Student: The target is the CheW protein from Spirochaetota: MGHNNQYLTFRLEDEQYAVSVYSVREVLEYAPITRLPQTAAYLKGVINLRGVGIPVIDLRTKFGMPEVPVTKDTSIIVLDITGREGLLIIGALADSVQEVIELEARDIEPAPRFGNNLAVEYIQGIGKKDGKFIIILNMDKILSTDDVIDISHLDTQGTQIPISESTT

The starting nanobody, numbered sequentially along its chain, is: EVQLVESGGGVVQPGGSLRLSCAASGSVSITFISAWYRQAPGKQRELVALIRINGKSESADSVKGRFTISRVNAKDTVYLQMNSLRPEDTALYYCYMKALSKSSLRRYWGQGTLVTVSS

All structures and mutation effects here are computed predictions, not measurements. What does R52A/L105N do?

Tutor: Binder Arg52, in CDR2, rests against target Arg25 despite their like charges, and Leu105, in CDR3, covers target Val27, Leu28 and Glu29. Computed binding stays about level, so the incumbent remains. Ala52 still touches Arg25, Asn105 only grazes Val27, and the nanobody shifts, letting its Asn54 hydrogen-bond to target Asp80. Gains and losses may cancel.

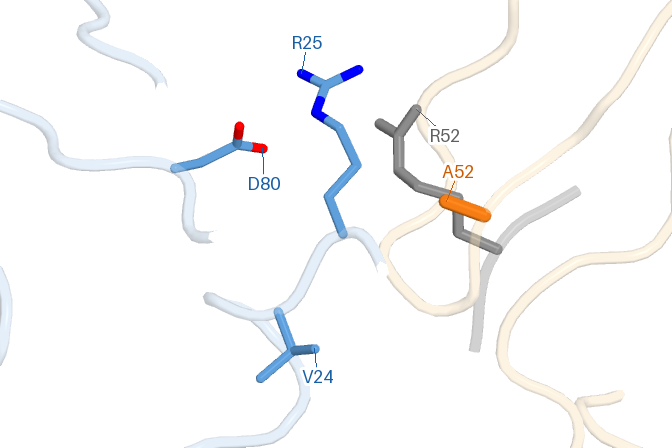
R52A near target Val24, Arg25 and Asp80, with the old side chain gray, the new one orange and target residues blue. Dashes in these pictures mark polar contacts in a single prediction; a bond that most other predictions lack is treated as absent in the text.

Student: What about F32Y/R52E?

Tutor: Phe32, in CDR1, sits against target Leu8 and Val27, and Arg52 against target Arg25. The pair is expected to hurt, and no reliable pose emerges. Glutamate ought to complement Arg25, but tyrosine's hydroxyl may suit the nonpolar patch poorly.

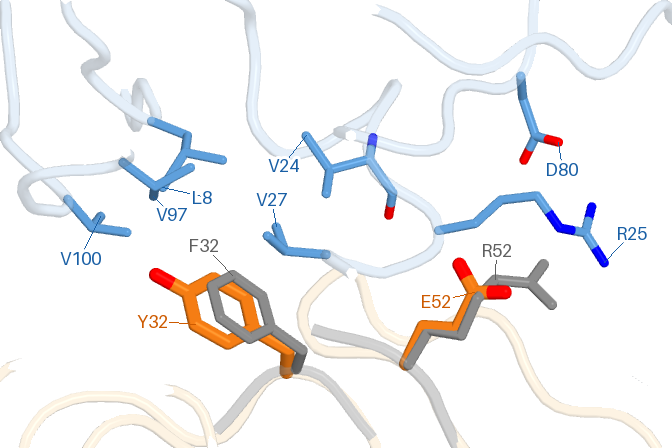
F32Y/R52E overlaid on the incumbent's pose, near target Leu8, Arg25 and Val27.

Student: And F32L/K98S?

Tutor: Phe32 contacts that same patch, while Lys98, in CDR3, forms a salt bridge with target Glu26 and a hydrogen bond to the backbone of target Val27. Computed binding goes down, with the placement uncertain. Serine is probably too short to replace lysine's links.

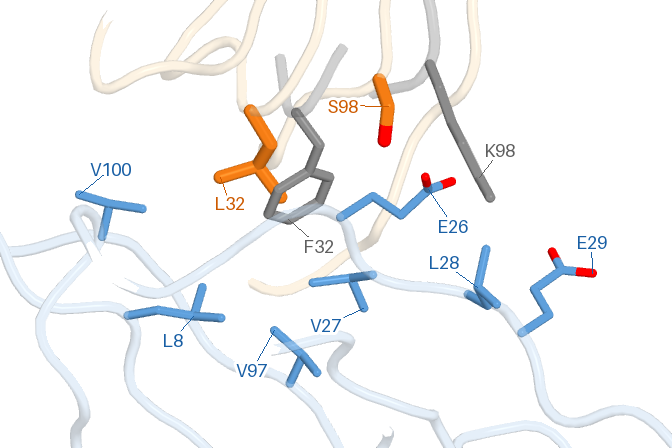
F32L/K98S beside target Leu8, Glu26 and Val27.

Student: How does I30H/L105E fare?

Tutor: Ile30, in CDR1, leans on target Glu99 and Val100, and Leu105 on target Val27 through Glu29. This is a poorer predicted binder, without a dependable pose. Glu105 might be repelled by Glu29, though the histidine could also matter.

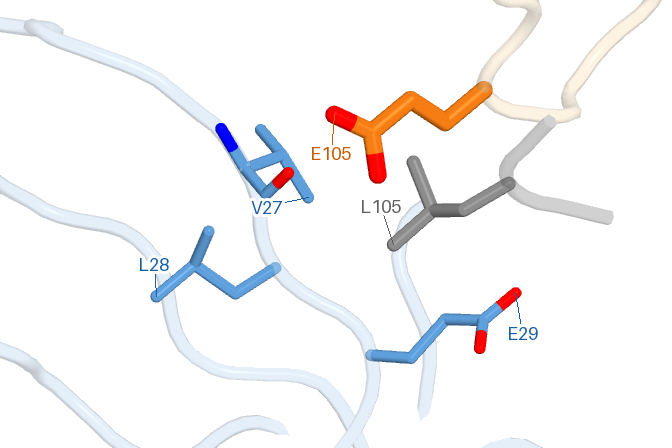
L105E near target Val27, Leu28 and Glu29.

Student: What happens with I30K/L100H?

Tutor: Ile30 touches target Glu99 and Val100, while the binder's Leu100, in CDR3, just brushes target Val97 and Gln98. The mutations are predicted to destabilize the complex. No trustworthy pose shows why, though both put polar groups near valines.

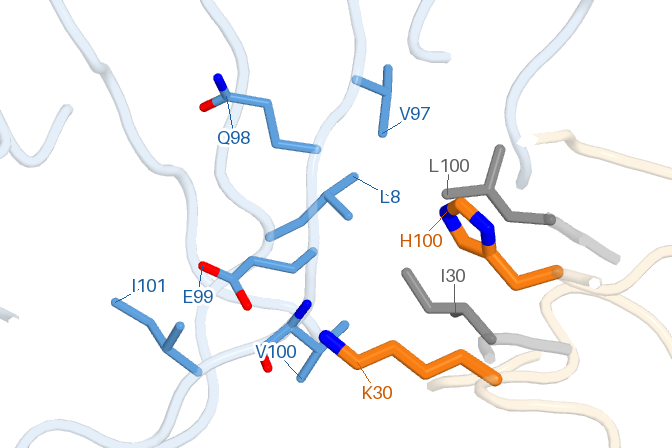
I30K/L100H overlaid on the incumbent's pose, along target Val97 to Val100.

Student: And N54M/E58D, in CDR2?

Tutor: Asn54 lies against target Val21 and Tyr22, hydrogen-bonding to the latter's backbone, and Glu58 forms a salt bridge with target Arg25. Computed binding falls, and the docking is unresolved. Methionine's side chain cannot replace that hydrogen bond, and the shorter aspartate may struggle to reach Arg25.

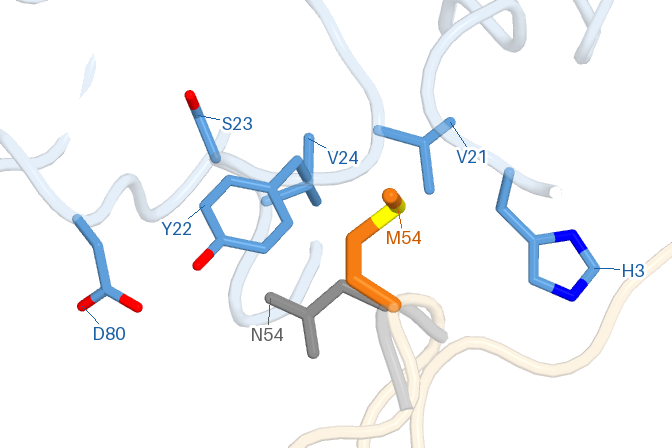
N54M overlaid on the incumbent's pose, near target Val21 and Tyr22.

Student: What does I53V/L105N do?

Tutor: Ile53, in CDR2, meets target Val24, and Leu105 covers target Val27 through Glu29. The combination is expected to hurt and yields no convincing pose. Both remove nonpolar surface, but Asn105 was tolerated alongside Ala52, so it cannot simply take the blame.

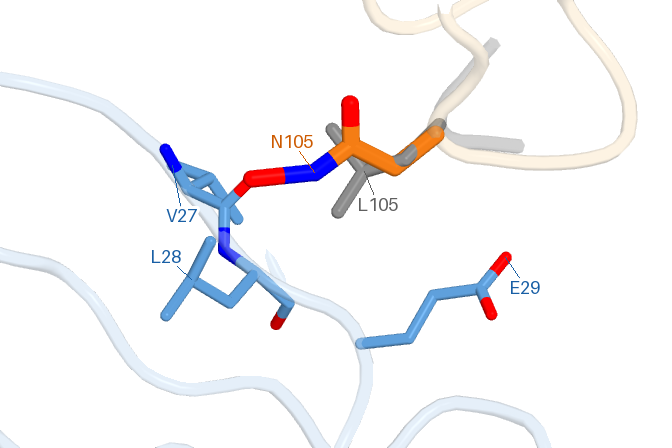
L105N beside target Val27, Leu28 and Glu29.

Student: How about F32N/I53F?

Tutor: Phe32 rests on target Leu8 and Val27, and Ile53 on target Val24. The design is a poorer predicted binder whose position is unclear. Asparagine gives up hydrophobic contact, and a ring at 53 may crowd its neighbours.

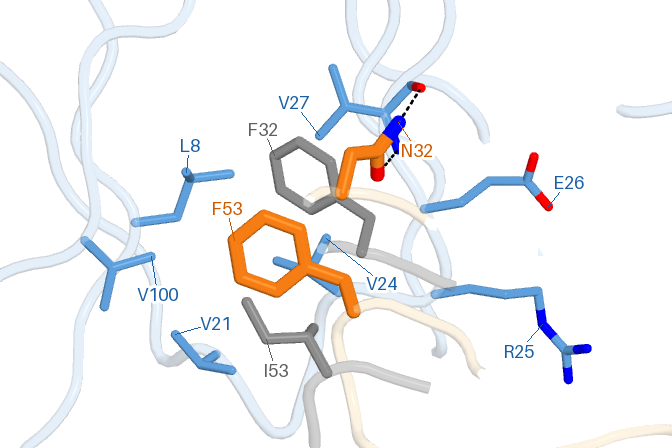
F32N/I53F near target Leu8, Val24 and Val27.

Student: And K56W/L100I?

Tutor: Lys56, in CDR2, lies against target Tyr22, and Leu100 skims target Val97 and Gln98. Computed binding drops, leaving no firm pose. Tryptophan's bulk or isoleucine's branching could be awkward, but the contacts offer no explanation.

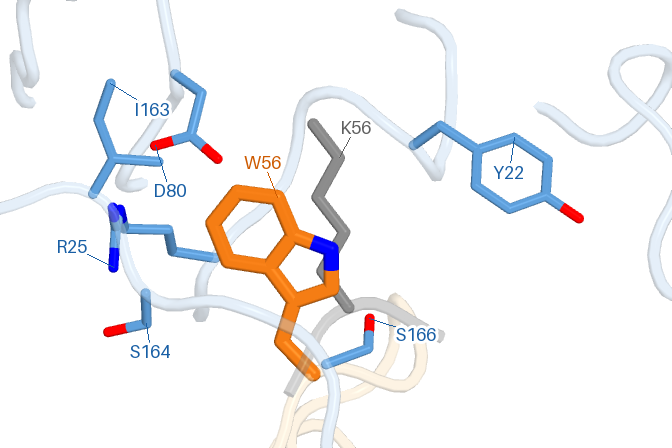
K56W overlaid on the incumbent's pose, near target Tyr22, Arg25 and Asp80.

Student: What follows from I33L/E58T?

Tutor: Ile33, in CDR1, touches target Glu26, and Glu58 pairs with target Arg25. This is predicted to destabilize the complex, and the arrangement is uncertain. Threonine cannot form the salt bridge, which is a plausible cause.

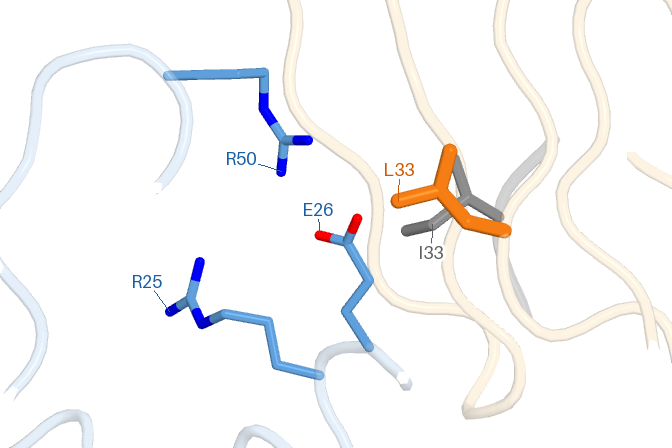
I33L near target Arg25, Glu26 and Arg50.

Student: And I33W/R106E?

Tutor: Ile33 contacts target Glu26, whereas Arg106, in CDR3, has no lasting target contact. The pair is expected to hurt, with no credible pose. Tryptophan may be too large, or the charge reversal may be unwelcome near the target's glutamates.

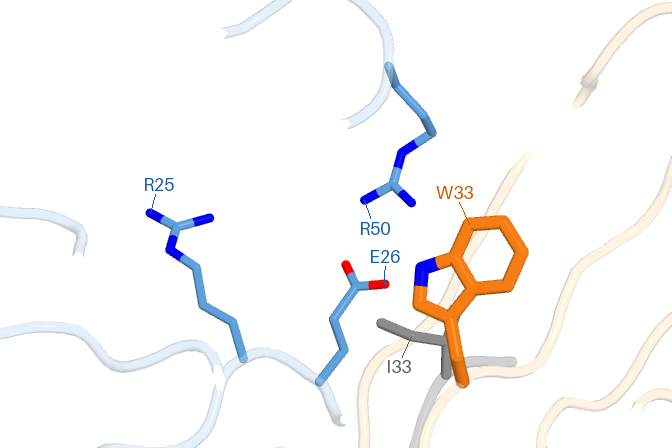
I33W beside target Arg25, Glu26 and Arg50.

Student: What about F32L/R107K?

Tutor: Phe32 sits on target Leu8 and Val27, and Arg107, in CDR3, forms a salt bridge with target Glu29. Computed binding goes up, and this becomes the incumbent. Leu32 keeps the Val27 contact, and Lys107 keeps the bridge. The nanobody shifts: Leu100 settles onto target Val97 and Glu99, the Ile53 backbone hydrogen-bonds to target His3, and Ile30 leaves Glu99. Preserving the chemistry while changing the shapes may allow a better fit, though neither mutation can be credited alone.

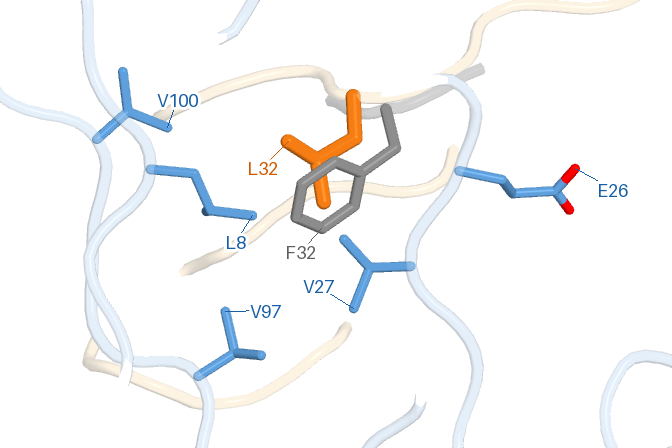
F32L near target Leu8, Val27 and Val97.

Student: What does K98R do on that background?

Tutor: Lys98 still links to target Glu26 and the backbone of target Val27. Computed binding goes down sharply, and the pose becomes unreliable. The charge is unchanged, so arginine's larger head group probably fits poorly in this particular arrangement.

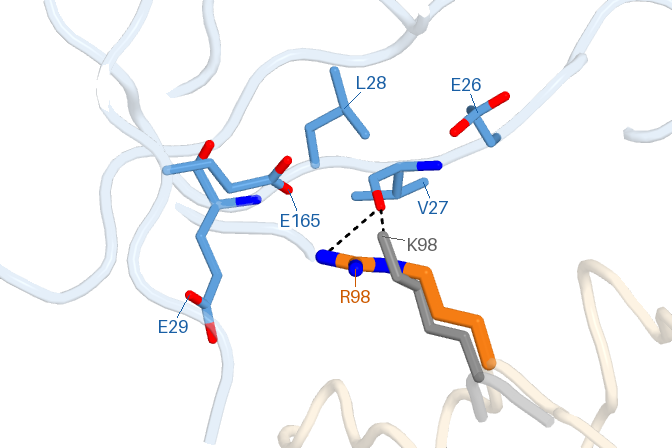
K98R beside target Glu26, Val27 and Leu28.

Student: And I30T?

Tutor: Ile30 now touches only target Val100. The mutation is expected to help and is carried forward. Thr30 keeps that contact, and binder Ile53 now reaches Val100 too. Threonine is branched like isoleucine but smaller, so it may make room for Ile53.

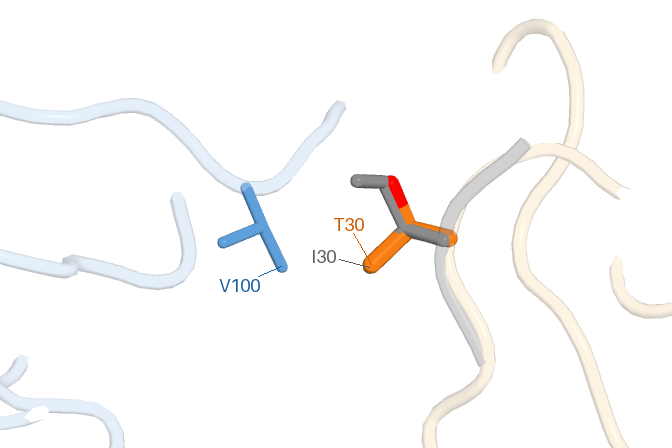
I30T next to target Val100.

Student: How does R52L/E58Y fare?

Tutor: Arg52 lies against target Arg25 and hydrogen-bonds to its backbone, with target Arg50 nearby, while Glu58 pairs with Arg25. This is a much poorer predicted binder, with no settled pose. Losing the hydrogen bond and salt bridge together probably outweighs any relief from repulsion.

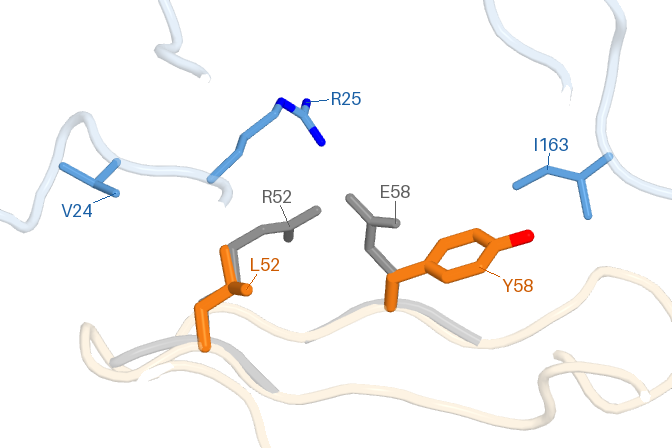
R52L/E58Y overlaid on the incumbent's pose, near target Val24 and Arg25.

Student: And R52D/K98F?

Tutor: Arg52 holds the backbone of target Arg25, and Lys98 engages target Glu26 and Val27. The pair is predicted to destabilize the complex severely, leaving the placement in doubt. Phenylalanine cannot supply lysine's polar links, and aspartate evidently does not make up for that.

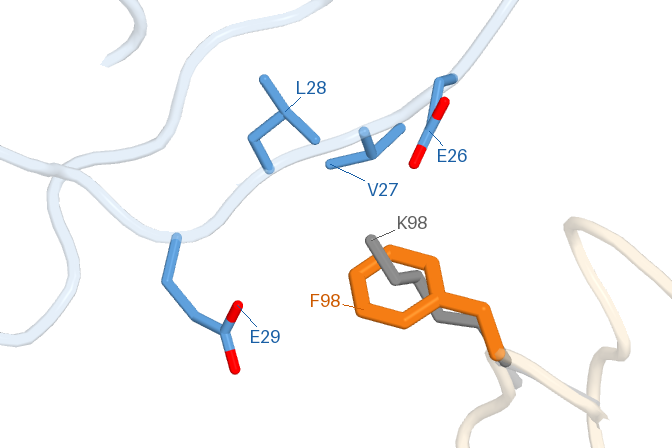
K98F overlaid on the incumbent's pose, near target Glu26 and Val27.

Student: What happens with I33L/K56G?

Tutor: Ile33 touches target Glu26, and Lys56 touches target Tyr22. The result is a better predicted binder and the new incumbent. Leu33 still meets Glu26, while Gly56 has no steady contact. The contacts don't explain the gain, although glycine might ease the CDR2 turn. It does suggest that the earlier I33L/E58T suffered mainly from the threonine.

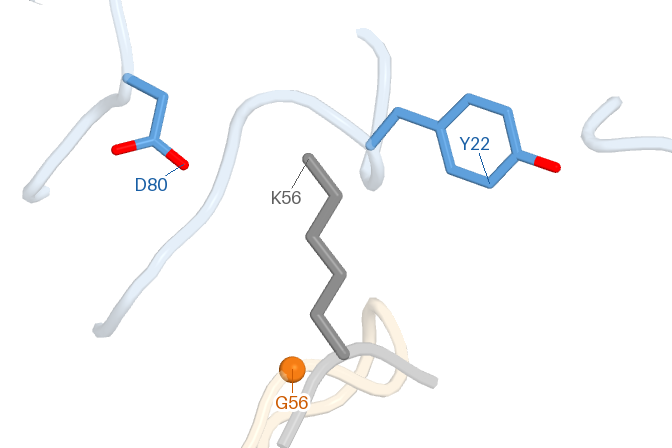
K56G near target Tyr22 and Asp80.

Student: And S29F/K98R?

Tutor: Ser29, in CDR1, makes no consistent target contact. Lys98 hydrogen-bonds to the backbone of target Val27, but no longer bridges to Glu26. Computed binding barely changes, so the incumbent stands. Phe29 stays off the target, and Arg98 keeps the hydrogen bond. In a shifted pose, binder Ile53 meets target Val24, and binder Tyr96 reaches target Thr168. Arginine's effect at 98 therefore seems to depend on the surrounding sequence.

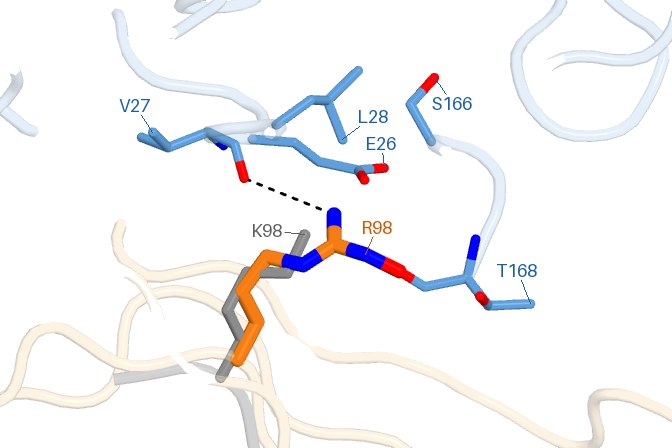
S29F/K98R, showing position 98 near target Glu26, Val27 and Thr168.

Student: Which design comes out best, and what does this target want?

Tutor: The best carries I30T/F32L/I33L/K56G/R107K: EVQLVESGGGVVQPGGSLRLSCAASGSVSTTLLSAWYRQAPGKQRELVALIRINGGSESADSVKGRFTISRVNAKDTVYLQMNSLRPEDTALYYCYMKALSKSSLRKYWGQGTLVTVSS

It is a far better predicted binder than the start, though its modelled interface is only moderately certain.

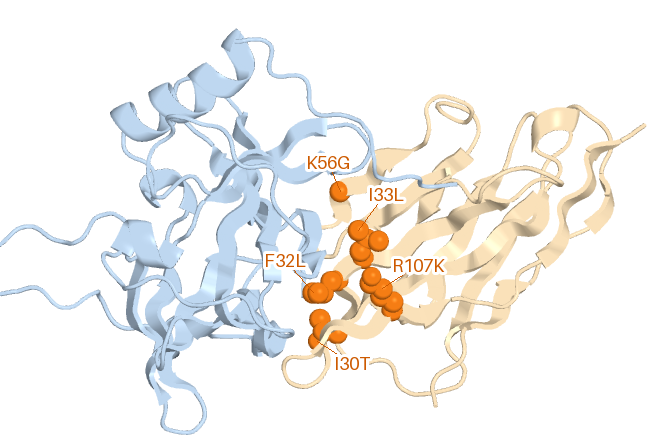
The final complex, with the target pale blue, the binder pale orange and side chains that differ from the start as orange spheres.

The predictions favor modest side chains along the target's strands: Leu32 and Leu105 on Val27, Leu33 on Glu26, Leu100 on Val97 through Glu99, and Thr30 with Ile53 on Val100. Polar partners complete the interface, with Glu58 facing target Arg25 and Arg50, Lys107 facing target Glu29, and Asn54 and Lys98 hydrogen-bonding to the target's backbone. Position 56 can do without a side chain.

They disfavor designs that replace Glu58 or Asn54, remove the positive charge at 98, or put large rings at 33, 53 or 56. Acids at 52 bring no predicted benefit either, despite the nearby target arginines. Most of these mutations came in pairs, so each individual preference is tentative.